# Designing a Minibinder Against a RelE/ParE Family Toxin

The target is a type II toxin-antitoxin system RelE/ParE family toxin, from Bacteria.

Target sequence: MMDDQKRVTVAFYRTNLGREPVREWLKALDPADRKIVGDDLQTLEYGWPLGMPLCRAIRSHKGLWEVRSNLSSGRIARVLFCMVGGRMVLLHAFIKKTQKTPDHELNVAAKRMKGEKDD

Starting binder sequence: EYDLEKLIKKFKSKKKFELMFKYVARQLKIHKGVKEEDGIDIAYKIFLKAAREGLSIGKVVEKLWELVEQ

Modelled complex:
């Protein structure tokens, strides 16, 4: 029996005004980098749970996870997500500009995650 | 050249294996600074060894992390 089912499914966080920030972020990437990030997300859809180097939990915010993609430029794209009922809800995305993840990026994702986990 | 169908049968996975194989080969290329074809060759040998030892596809990714973060 082949094990070819998705373990989880990507979903995009949607704002109250109907925007999907991570989808817009992905569309703004050049095609090569968009494919890299897309392939990494799909790998996680079929392989969840997976750890580093692809994915890690955010220790400071319970329930928050990060996908890490090595872009063609050598920089690392980071997509923050949470899990809701078998859905990987993509909350916020950015490209690392410093050695640390800025608190702002984490705070944006955490606020969005709270909205996804409330009824 | 590479018998990927044999590996697919051994892991009982086509889609998951293909995605993970591509991912591992790309990480090897990036982190070892080798040509694309060399990354593919190393990945094949890694997955072939894992299949022979009865290891899961997910275990290969764990071993990859140990190799690239040392």
């Amino acid at each position: 029996m082949m094990d070819d089912q998705k373990r989880v499914t990507v979903a995009f966080y949607r704002t109250n005004l109907g925007r999907e920030p991570v989808r817009e972020w992905l569309k703004a990437l050049d095609p090569a980098d968009r494919k890299i990030v897309g392939d990494d997300l799909q790998t996680l859809e079929y392989g969840w749970p997976l750890g580093m180097p692809l994915c890690r939990a955010i220790r400071s915010h319970k329930g928050l996870w990060e996908v890490r993609s090595n872009l063609s430029s050598g920089r690392i794209a980071r997509v923050l997500f949470c899990m809701v009922g078998g859905r990987m809800v993509l909350l916020h995305a950015f490209i690392k500009k410093t050695q640390k993840t800025p608190d702002h990026e984490l705070n944006v994702a955490a606020k969005r995650m709270k909205g996804e986990k409330d009824d | 050249e590479y018998d990927l169908e044999k590996l697919i049968k051994k892991f009982k996975s086509k889609k998951k294996f293909e995605l993970m194989f591509k991912y591992v080969a790309r990480q090897l290329k990036i982190h070892k600074g080798v040509k694309e074809e060399d990354g593919i060759d190393i990945a094949y040998k890694i997955f072939l060894k894992a299949a022979r030892e009865g290891l899961s596809i997910g275990k290969v990714v764990e071993k990859l992390w140990e190799l690239v973060e040392q």

Every structure, and every gain, loss or neutral effect described here, is computed, not measured.

## K12P + K16A + K63E + W65V

The starting design is the first template. Its K12, in the loop before helix 2, pairs backbone to backbone with target D3. K16, on helix 2, sits near target R7, a residue of like charge. On helix 4, K63 has no steady contact, while W65 packs against target M52 and P53. This variant changes all four.

The result is a binder predicted to be far looser than the template, which stays as it was. The model finds no dependable placement for the variant, so its new contacts can't be read. Valine is smaller than tryptophan and not aromatic, which may cost contact with M52 and P53, but four changes made together can't be told apart.

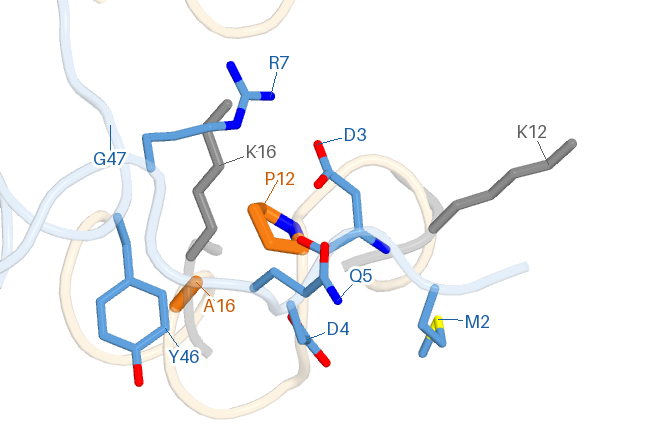
Close-up of K12P and K16A, with the variant laid onto the earlier design's pose; the old side chains are gray, the new ones orange, and target residues including D3, D4 and R7 blue. Here and below, any dashes link polar atoms that lie close in one sampled model; the text goes by what most predictions agree on, which may be fewer bonds.

## V61R

V61 lies on helix 4 of the binder, where its small hydrophobic side chain packs against target L50. This variant puts a long, positively charged arginine there.

With V61R, predicted binding to the target is greatly diminished, and the template is kept. Again the model settles on no reliable arrangement of the two chains. The likely reason is that a charged side chain is a poor match for hydrophobic L50.

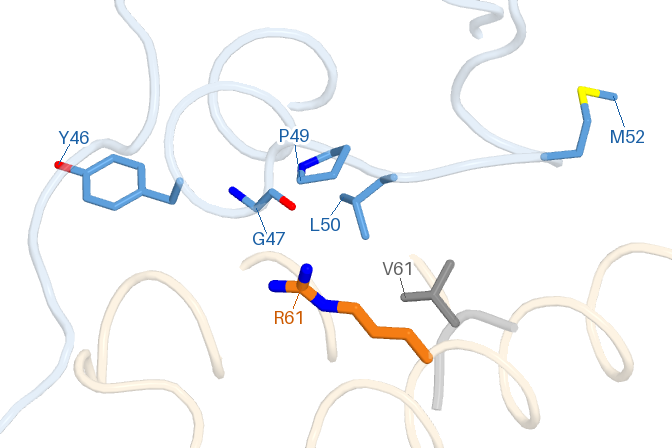
Close-up of V61R, with the variant laid onto the earlier design's pose, near target residues including P49, L50 and M52.

## K12P

Here one change from the first variant is tried alone. K12 holds target D3 through a backbone-to-backbone hydrogen bond, and proline takes its place.

Against the template, K12P is predicted to leave a poorer binder, so it is not carried forward. P12 loses the bond to D3 and makes only slight contact with target M1. On helix 4, L64 now packs against target P53, but V61 no longer packs against L50. The lost contacts at D3 and L50 probably outweigh the gain at P53.

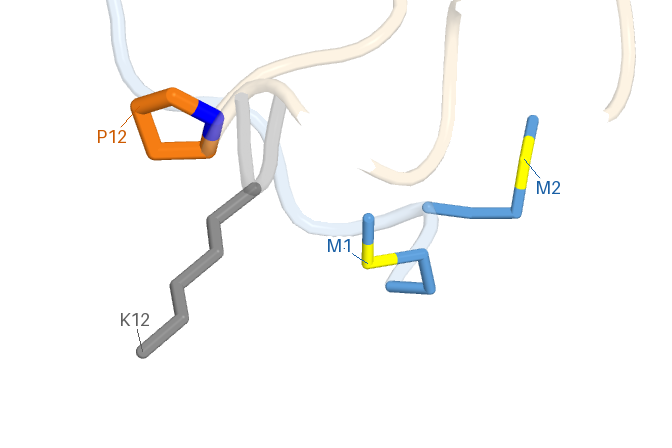
Close-up of K12P, with target residues M1 and M2.

## I57L

I57 sits on helix 4 and has no steady contact with the target. Leucine is a hydrophobic residue of the same size, with its branch placed differently.

If the binder is given I57L, it will likely bind the target better, and this variant becomes the template. L57 still has no steady target contact. Elsewhere, the S13 side chain gains a hydrogen bond to the backbone of target D3, and Q27 gains one to target N70. The benefit may therefore be indirect, though the contacts don't show how position 57 would bring it about.

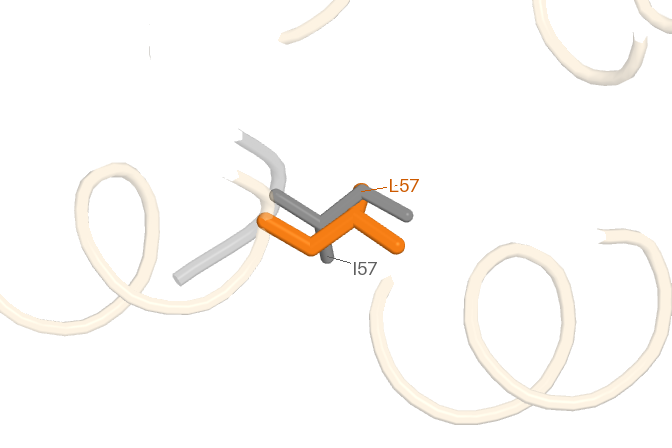
Close-up of I57L; no target residue is close enough to be drawn.

## V61K

Position 61 is changed again, now in the new template. V61 makes light contact with target L50, G51, M52 and P53. Lysine replaces it with a longer, positively charged side chain.

For the V61K variant, binding to the target probably deteriorates sharply, and the template stays in place. No trustworthy pose emerges from which to read K61's contacts. As with arginine, a likely reason is the placing of a charge beside mostly hydrophobic target residues.

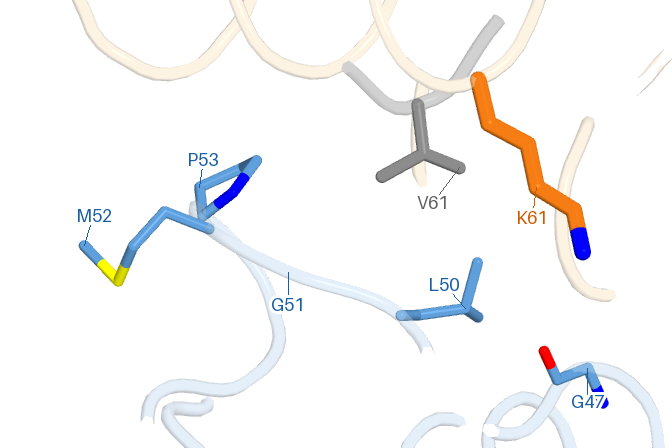
Close-up of V61K, with the variant laid onto the earlier design's pose, near target residues including L50, M52 and P53.

## L64V

L64, on helix 4, packs against target P53. Valine keeps the hydrophobic character but is smaller.

The variant is likely on par with the template, which is retained. V64 has no steady contact with the target, probably because the shorter side chain reaches less far. Losing the contact with P53 at this position appears to cost little in the prediction.

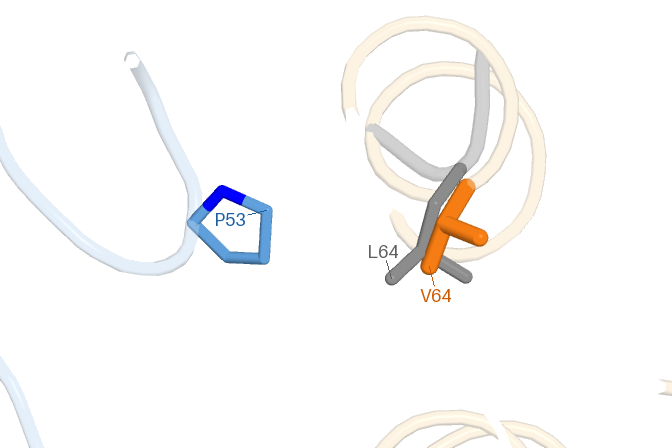
Close-up of L64V, with target residue P53.

## K9L + Y23F + R26K + I30Y

K9, on helix 1, makes only light contact with target M2. The other three positions are on helix 2. Y23 packs against target D40, P53 and L54, and its side chain hydrogen-bonds to the backbone of L54. R26 forms a salt bridge with target D40, and I30 packs against target N70.

With these four changes, predicted target binding is strongly diminished, and the template is unchanged. Most contacts survive: L9 still brushes M2, K26 keeps the salt bridge and Y30 still packs against N70. F23 keeps P53 and L54 but loses D40 and the hydrogen bond. The missing hydroxyl of Y23 may contribute, though the combination can't assign the loss to one change.

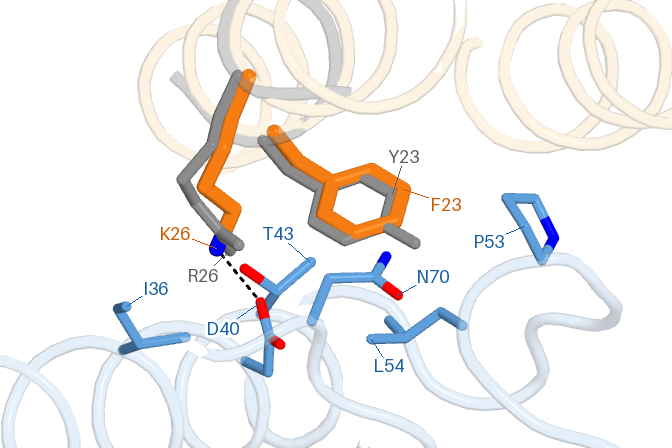
Close-up of Y23F and R26K, with target residues including D40, P53, L54 and N70.

## K15H

K15 is near the start of helix 2. Its backbone hydrogen-bonds to target D4, and its side chain packs against D4 and Y46. Histidine is shorter, aromatic and usually less positively charged.

Against the template, K15H is predicted to leave a much poorer binder, so lysine stays. Locally, H15 keeps the old contacts and adds a hydrogen bond to Y46, while K16 gains a backbone hydrogen bond to D4. Yet L19 loses its packing on target T43, and W65 loses M52 and P53. Weaker positive charge beside acidic D4 may matter, but the local contacts alone don't explain so large a drop.

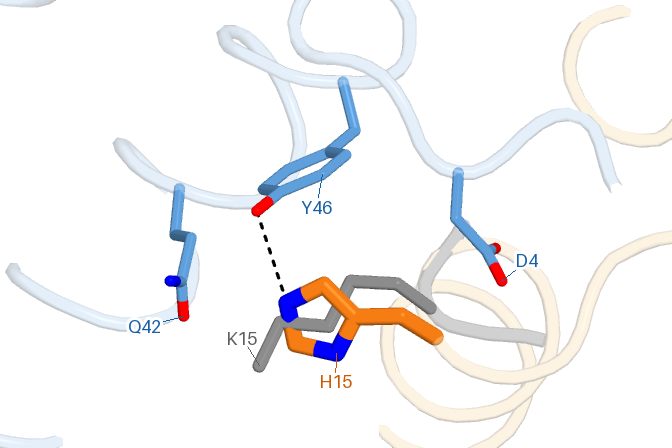
Close-up of K15H, with target residues D4, Q42 and Y46.

## I8L + K12R + K15P + L19V

I8, on helix 1, packs against target M2. K12 makes its backbone pairing with D3, and K15 contacts D4 and Y46. L19, on helix 2, packs against target Q42, T43 and Y46. All four are changed here.

If the binder is given these changes, it will likely bind the target much worse, and the template remains. The predicted complex is too uncertain to show what the new residues touch. P15 lacks lysine's charge beside D4, and V19 is smaller than leucine; either could contribute, but neither is isolated.

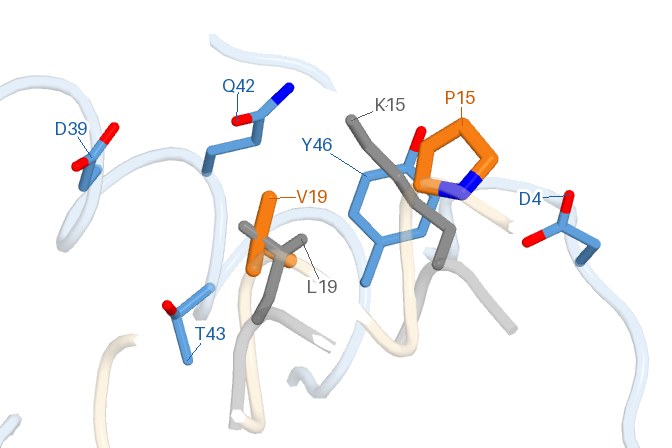
Close-up of L19V and K15P, with target residues including D4, Q42, T43 and Y46.

## G58N

G58 is on helix 4, next to the changed position 57. Having no side chain, it makes only light contact with target L50. Asparagine adds a small polar side chain.

For the G58N variant, binding to the target probably improves, and N58 joins L57 in the template. The N58 side chain hydrogen-bonds to the backbone of target G47 and P49, and it packs against L50. S13 loses its hydrogen bond to the backbone of D3. The new polar contacts likely outweigh that loss.

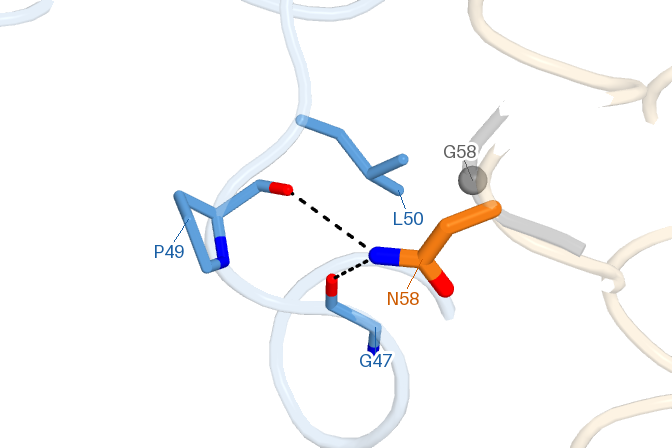
Close-up of G58N, with target residues G47, P49 and L50.

## K12G + M20I + L48E + V68L

K12 still pairs with D3 through its backbone. M20, on helix 2, packs against target L50. L48, on helix 3, and V68, on helix 4, have no steady target contact.

The variant is likely a tighter binder than the template, and all four changes are carried forward. The contacts don't explain why: G12 has no steady contact, I20 only grazes T43, E48 touches nothing steadily and L68 comes lightly against P53. Which changes help, and whether any of them hurts, remains open.

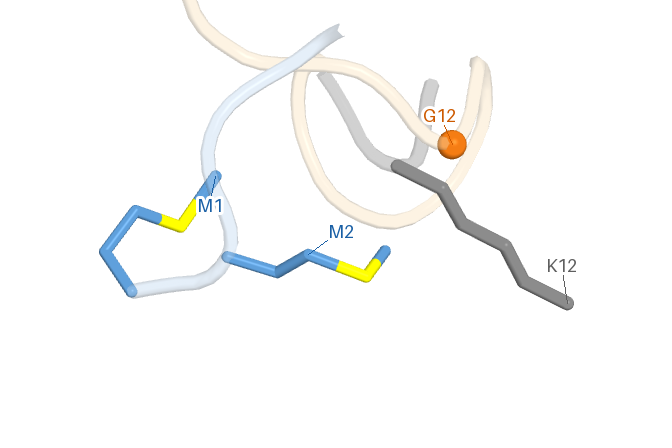
Close-up of K12G, with target residues M1 and M2.

## N58G

This variant returns position 58 to glycine while keeping every other change in the template. N58 hydrogen-bonds to the backbone of G47 and P49 and packs against L50.

With N58G, predicted target binding is preserved, and the template keeps asparagine. G58 loses the hydrogen bonds and only skims L50, while I20 now packs against L50. That hydrophobic contact may offset the loss, which would make the value of N58 depend on its surroundings.

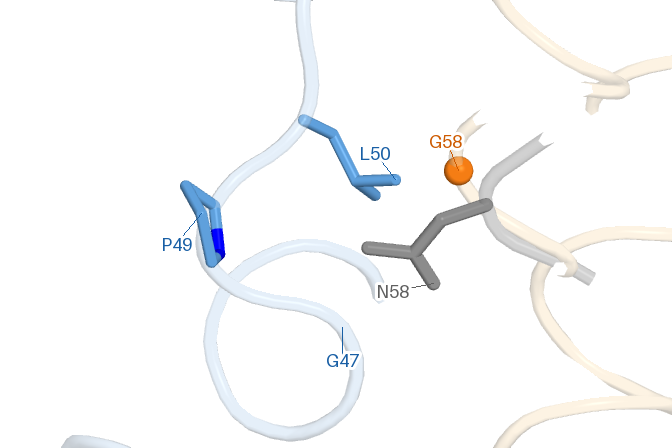
Close-up of N58G, with target residues G47, P49 and L50.

## K14Q + I20V + N58Y + W65L

K14, at the start of helix 2, hydrogen-bonds to D4 through its backbone. I20 lies lightly against T43, N58 holds G47, P49 and L50, and W65 packs against M52 and P53. All four are replaced.

Against the template, this combination is predicted to leave a much poorer binder, and it is set aside. With no credible pose, the new contacts are unknown. Tyrosine is much bulkier than asparagine, and leucine lacks tryptophan's aromatic surface; both are possible causes, not separable ones.

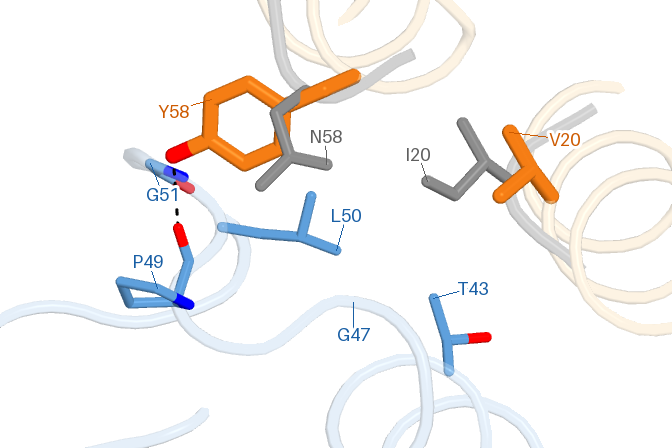
Close-up of N58Y and I20V, with target residues including T43, G47, P49 and L50.

## R26E

In the current template, R26 on helix 2 packs against target I36, and its side chain hydrogen-bonds to the backbone of N70. Glutamate reverses its charge.

If the binder is given R26E, it will likely bind the target far worse, so arginine stays. The model can't place the variant with any assurance. A negative side chain would probably be unwelcome near acidic D40, with which R26 forms a salt bridge in some of the other models.

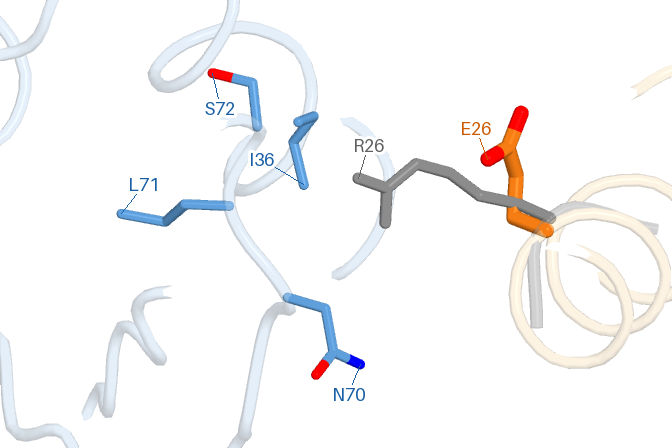
Close-up of R26E, with target residues including I36 and N70.

## K16M + L19R + Q27V + N58S

All but N58 are on helix 2. K16 lies near R7 and packs against Y46 and G47. L19 packs against Q42, T43 and Y46, and Q27 hydrogen-bonds to N70. N58 makes its contacts with G47, P49 and L50.

For this variant, binding to the target probably deteriorates sharply, and the template holds. R19 keeps its packing and gains a salt bridge with D39 and a hydrogen bond to Q42, and R26 pairs with D40. But the whole pose shifts: M16 keeps only G47, V27 loses N70, S58 barely meets L50, and the backbone bond from K14 to D4 disappears, as does R26's bond to N70. Valine can't replace glutamine's polar contact, one likely cost among several.

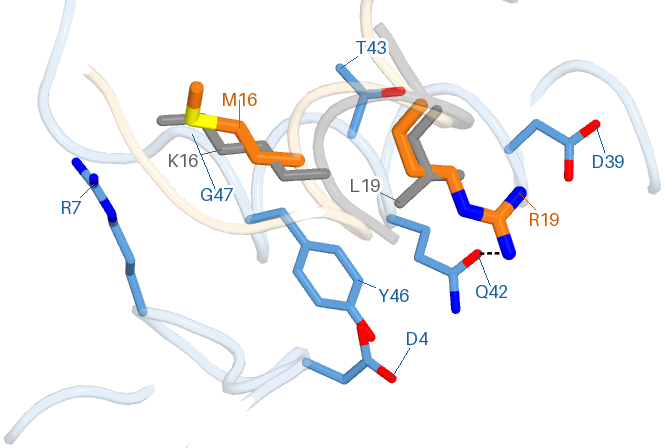
Close-up of L19R and K16M, with target residues including D4, D39, Q42 and Y46.

## V34F + E48K + N58A + W65V

V34, in a loop, and E48, on helix 3, have no steady target contact. N58 and W65, on helix 4, hold their usual partners: G47, P49 and L50 for N58, M52 and P53 for W65.

The variant is likely a looser binder than the template, which stands. F34 and K48 still touch nothing steadily. A58 loses the hydrogen bonds, and V65 keeps M52 but loses P53. I20 gains L50, and R26 exchanges its contacts with I36 and N70 for a salt bridge with D40. The smaller side chain at 65 may explain part of the decline, though no single change is isolated.

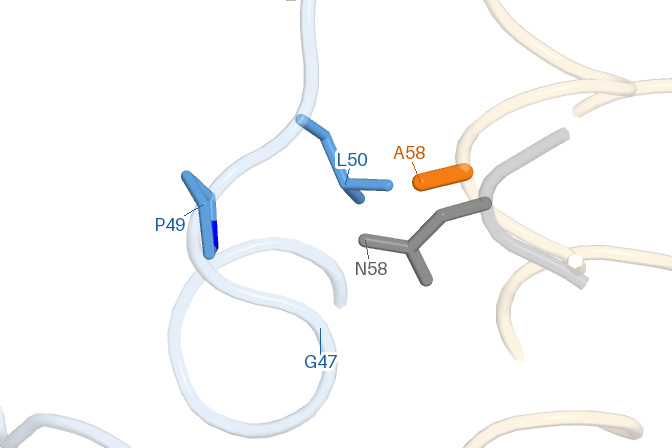
Close-up of N58A, with target residues G47, P49 and L50.

## The Resulting Design

The overall best is the last template, which carries K12G, M20I, L48E, I57L, G58N and V68L. It is predicted to bind far better than the starting design.

Final binder sequence: EYDLEKLIKKFGSKKKFELIFKYVARQLKIHKGVKEEDGIDIAYKIFEKAAREGLSLNKVVEKLWELLEQ

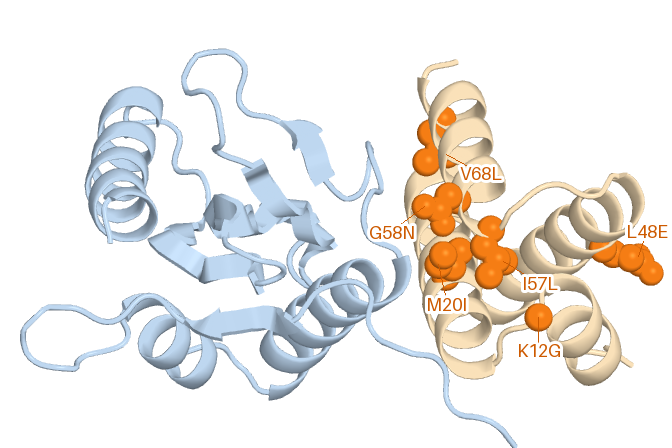
The whole final complex, with the target pale blue, the binder pale orange, and the side chains that differ from the start shown as orange spheres.

## What This Target Wants from a Binder

The predictions favor a binder whose helix 2 carries most of the interface. At its start, the backbones of K14 and K15 hold target D4. Lysine is favored at 15, where histidine alone brings a large predicted loss. Further along, K22 pairs with D39, and L19 offers a hydrophobic side chain to Q42, T43 and Y46; valine and arginine at 19 appear only in losing combinations.

Y23, R26, Q27 and I30 extend the contact toward L54 and N70. Position 26 favors a positive charge, and glutamate there is strongly disfavored. Lysine at 26 keeps the salt bridge to D40, but was tried only among other changes.

Helix 4 covers the target's loop from P49 to P53. Position 61 wants a small hydrophobic residue: both positively charged replacements, each tried alone, are predicted to be much worse. A large aromatic residue at 65 seems favored, since valine and leucine appear only in losing variants, always with other changes. Asparagine at 58 helps in one template but is matched by glycine in a later one, so it is useful rather than essential. Leucine at 57 is favored although it touches nothing on the target, and trimming position 64 to valine makes little difference.

In the loop before helix 2, proline at 12 is best avoided. Glycine is tolerated there within a favorable combination, so the backbone bond to D3 doesn't seem indispensable. Above all, the predictions favor keeping charge away from the hydrophobic patch around L50, and keeping positive charge near D4, D39 and D40.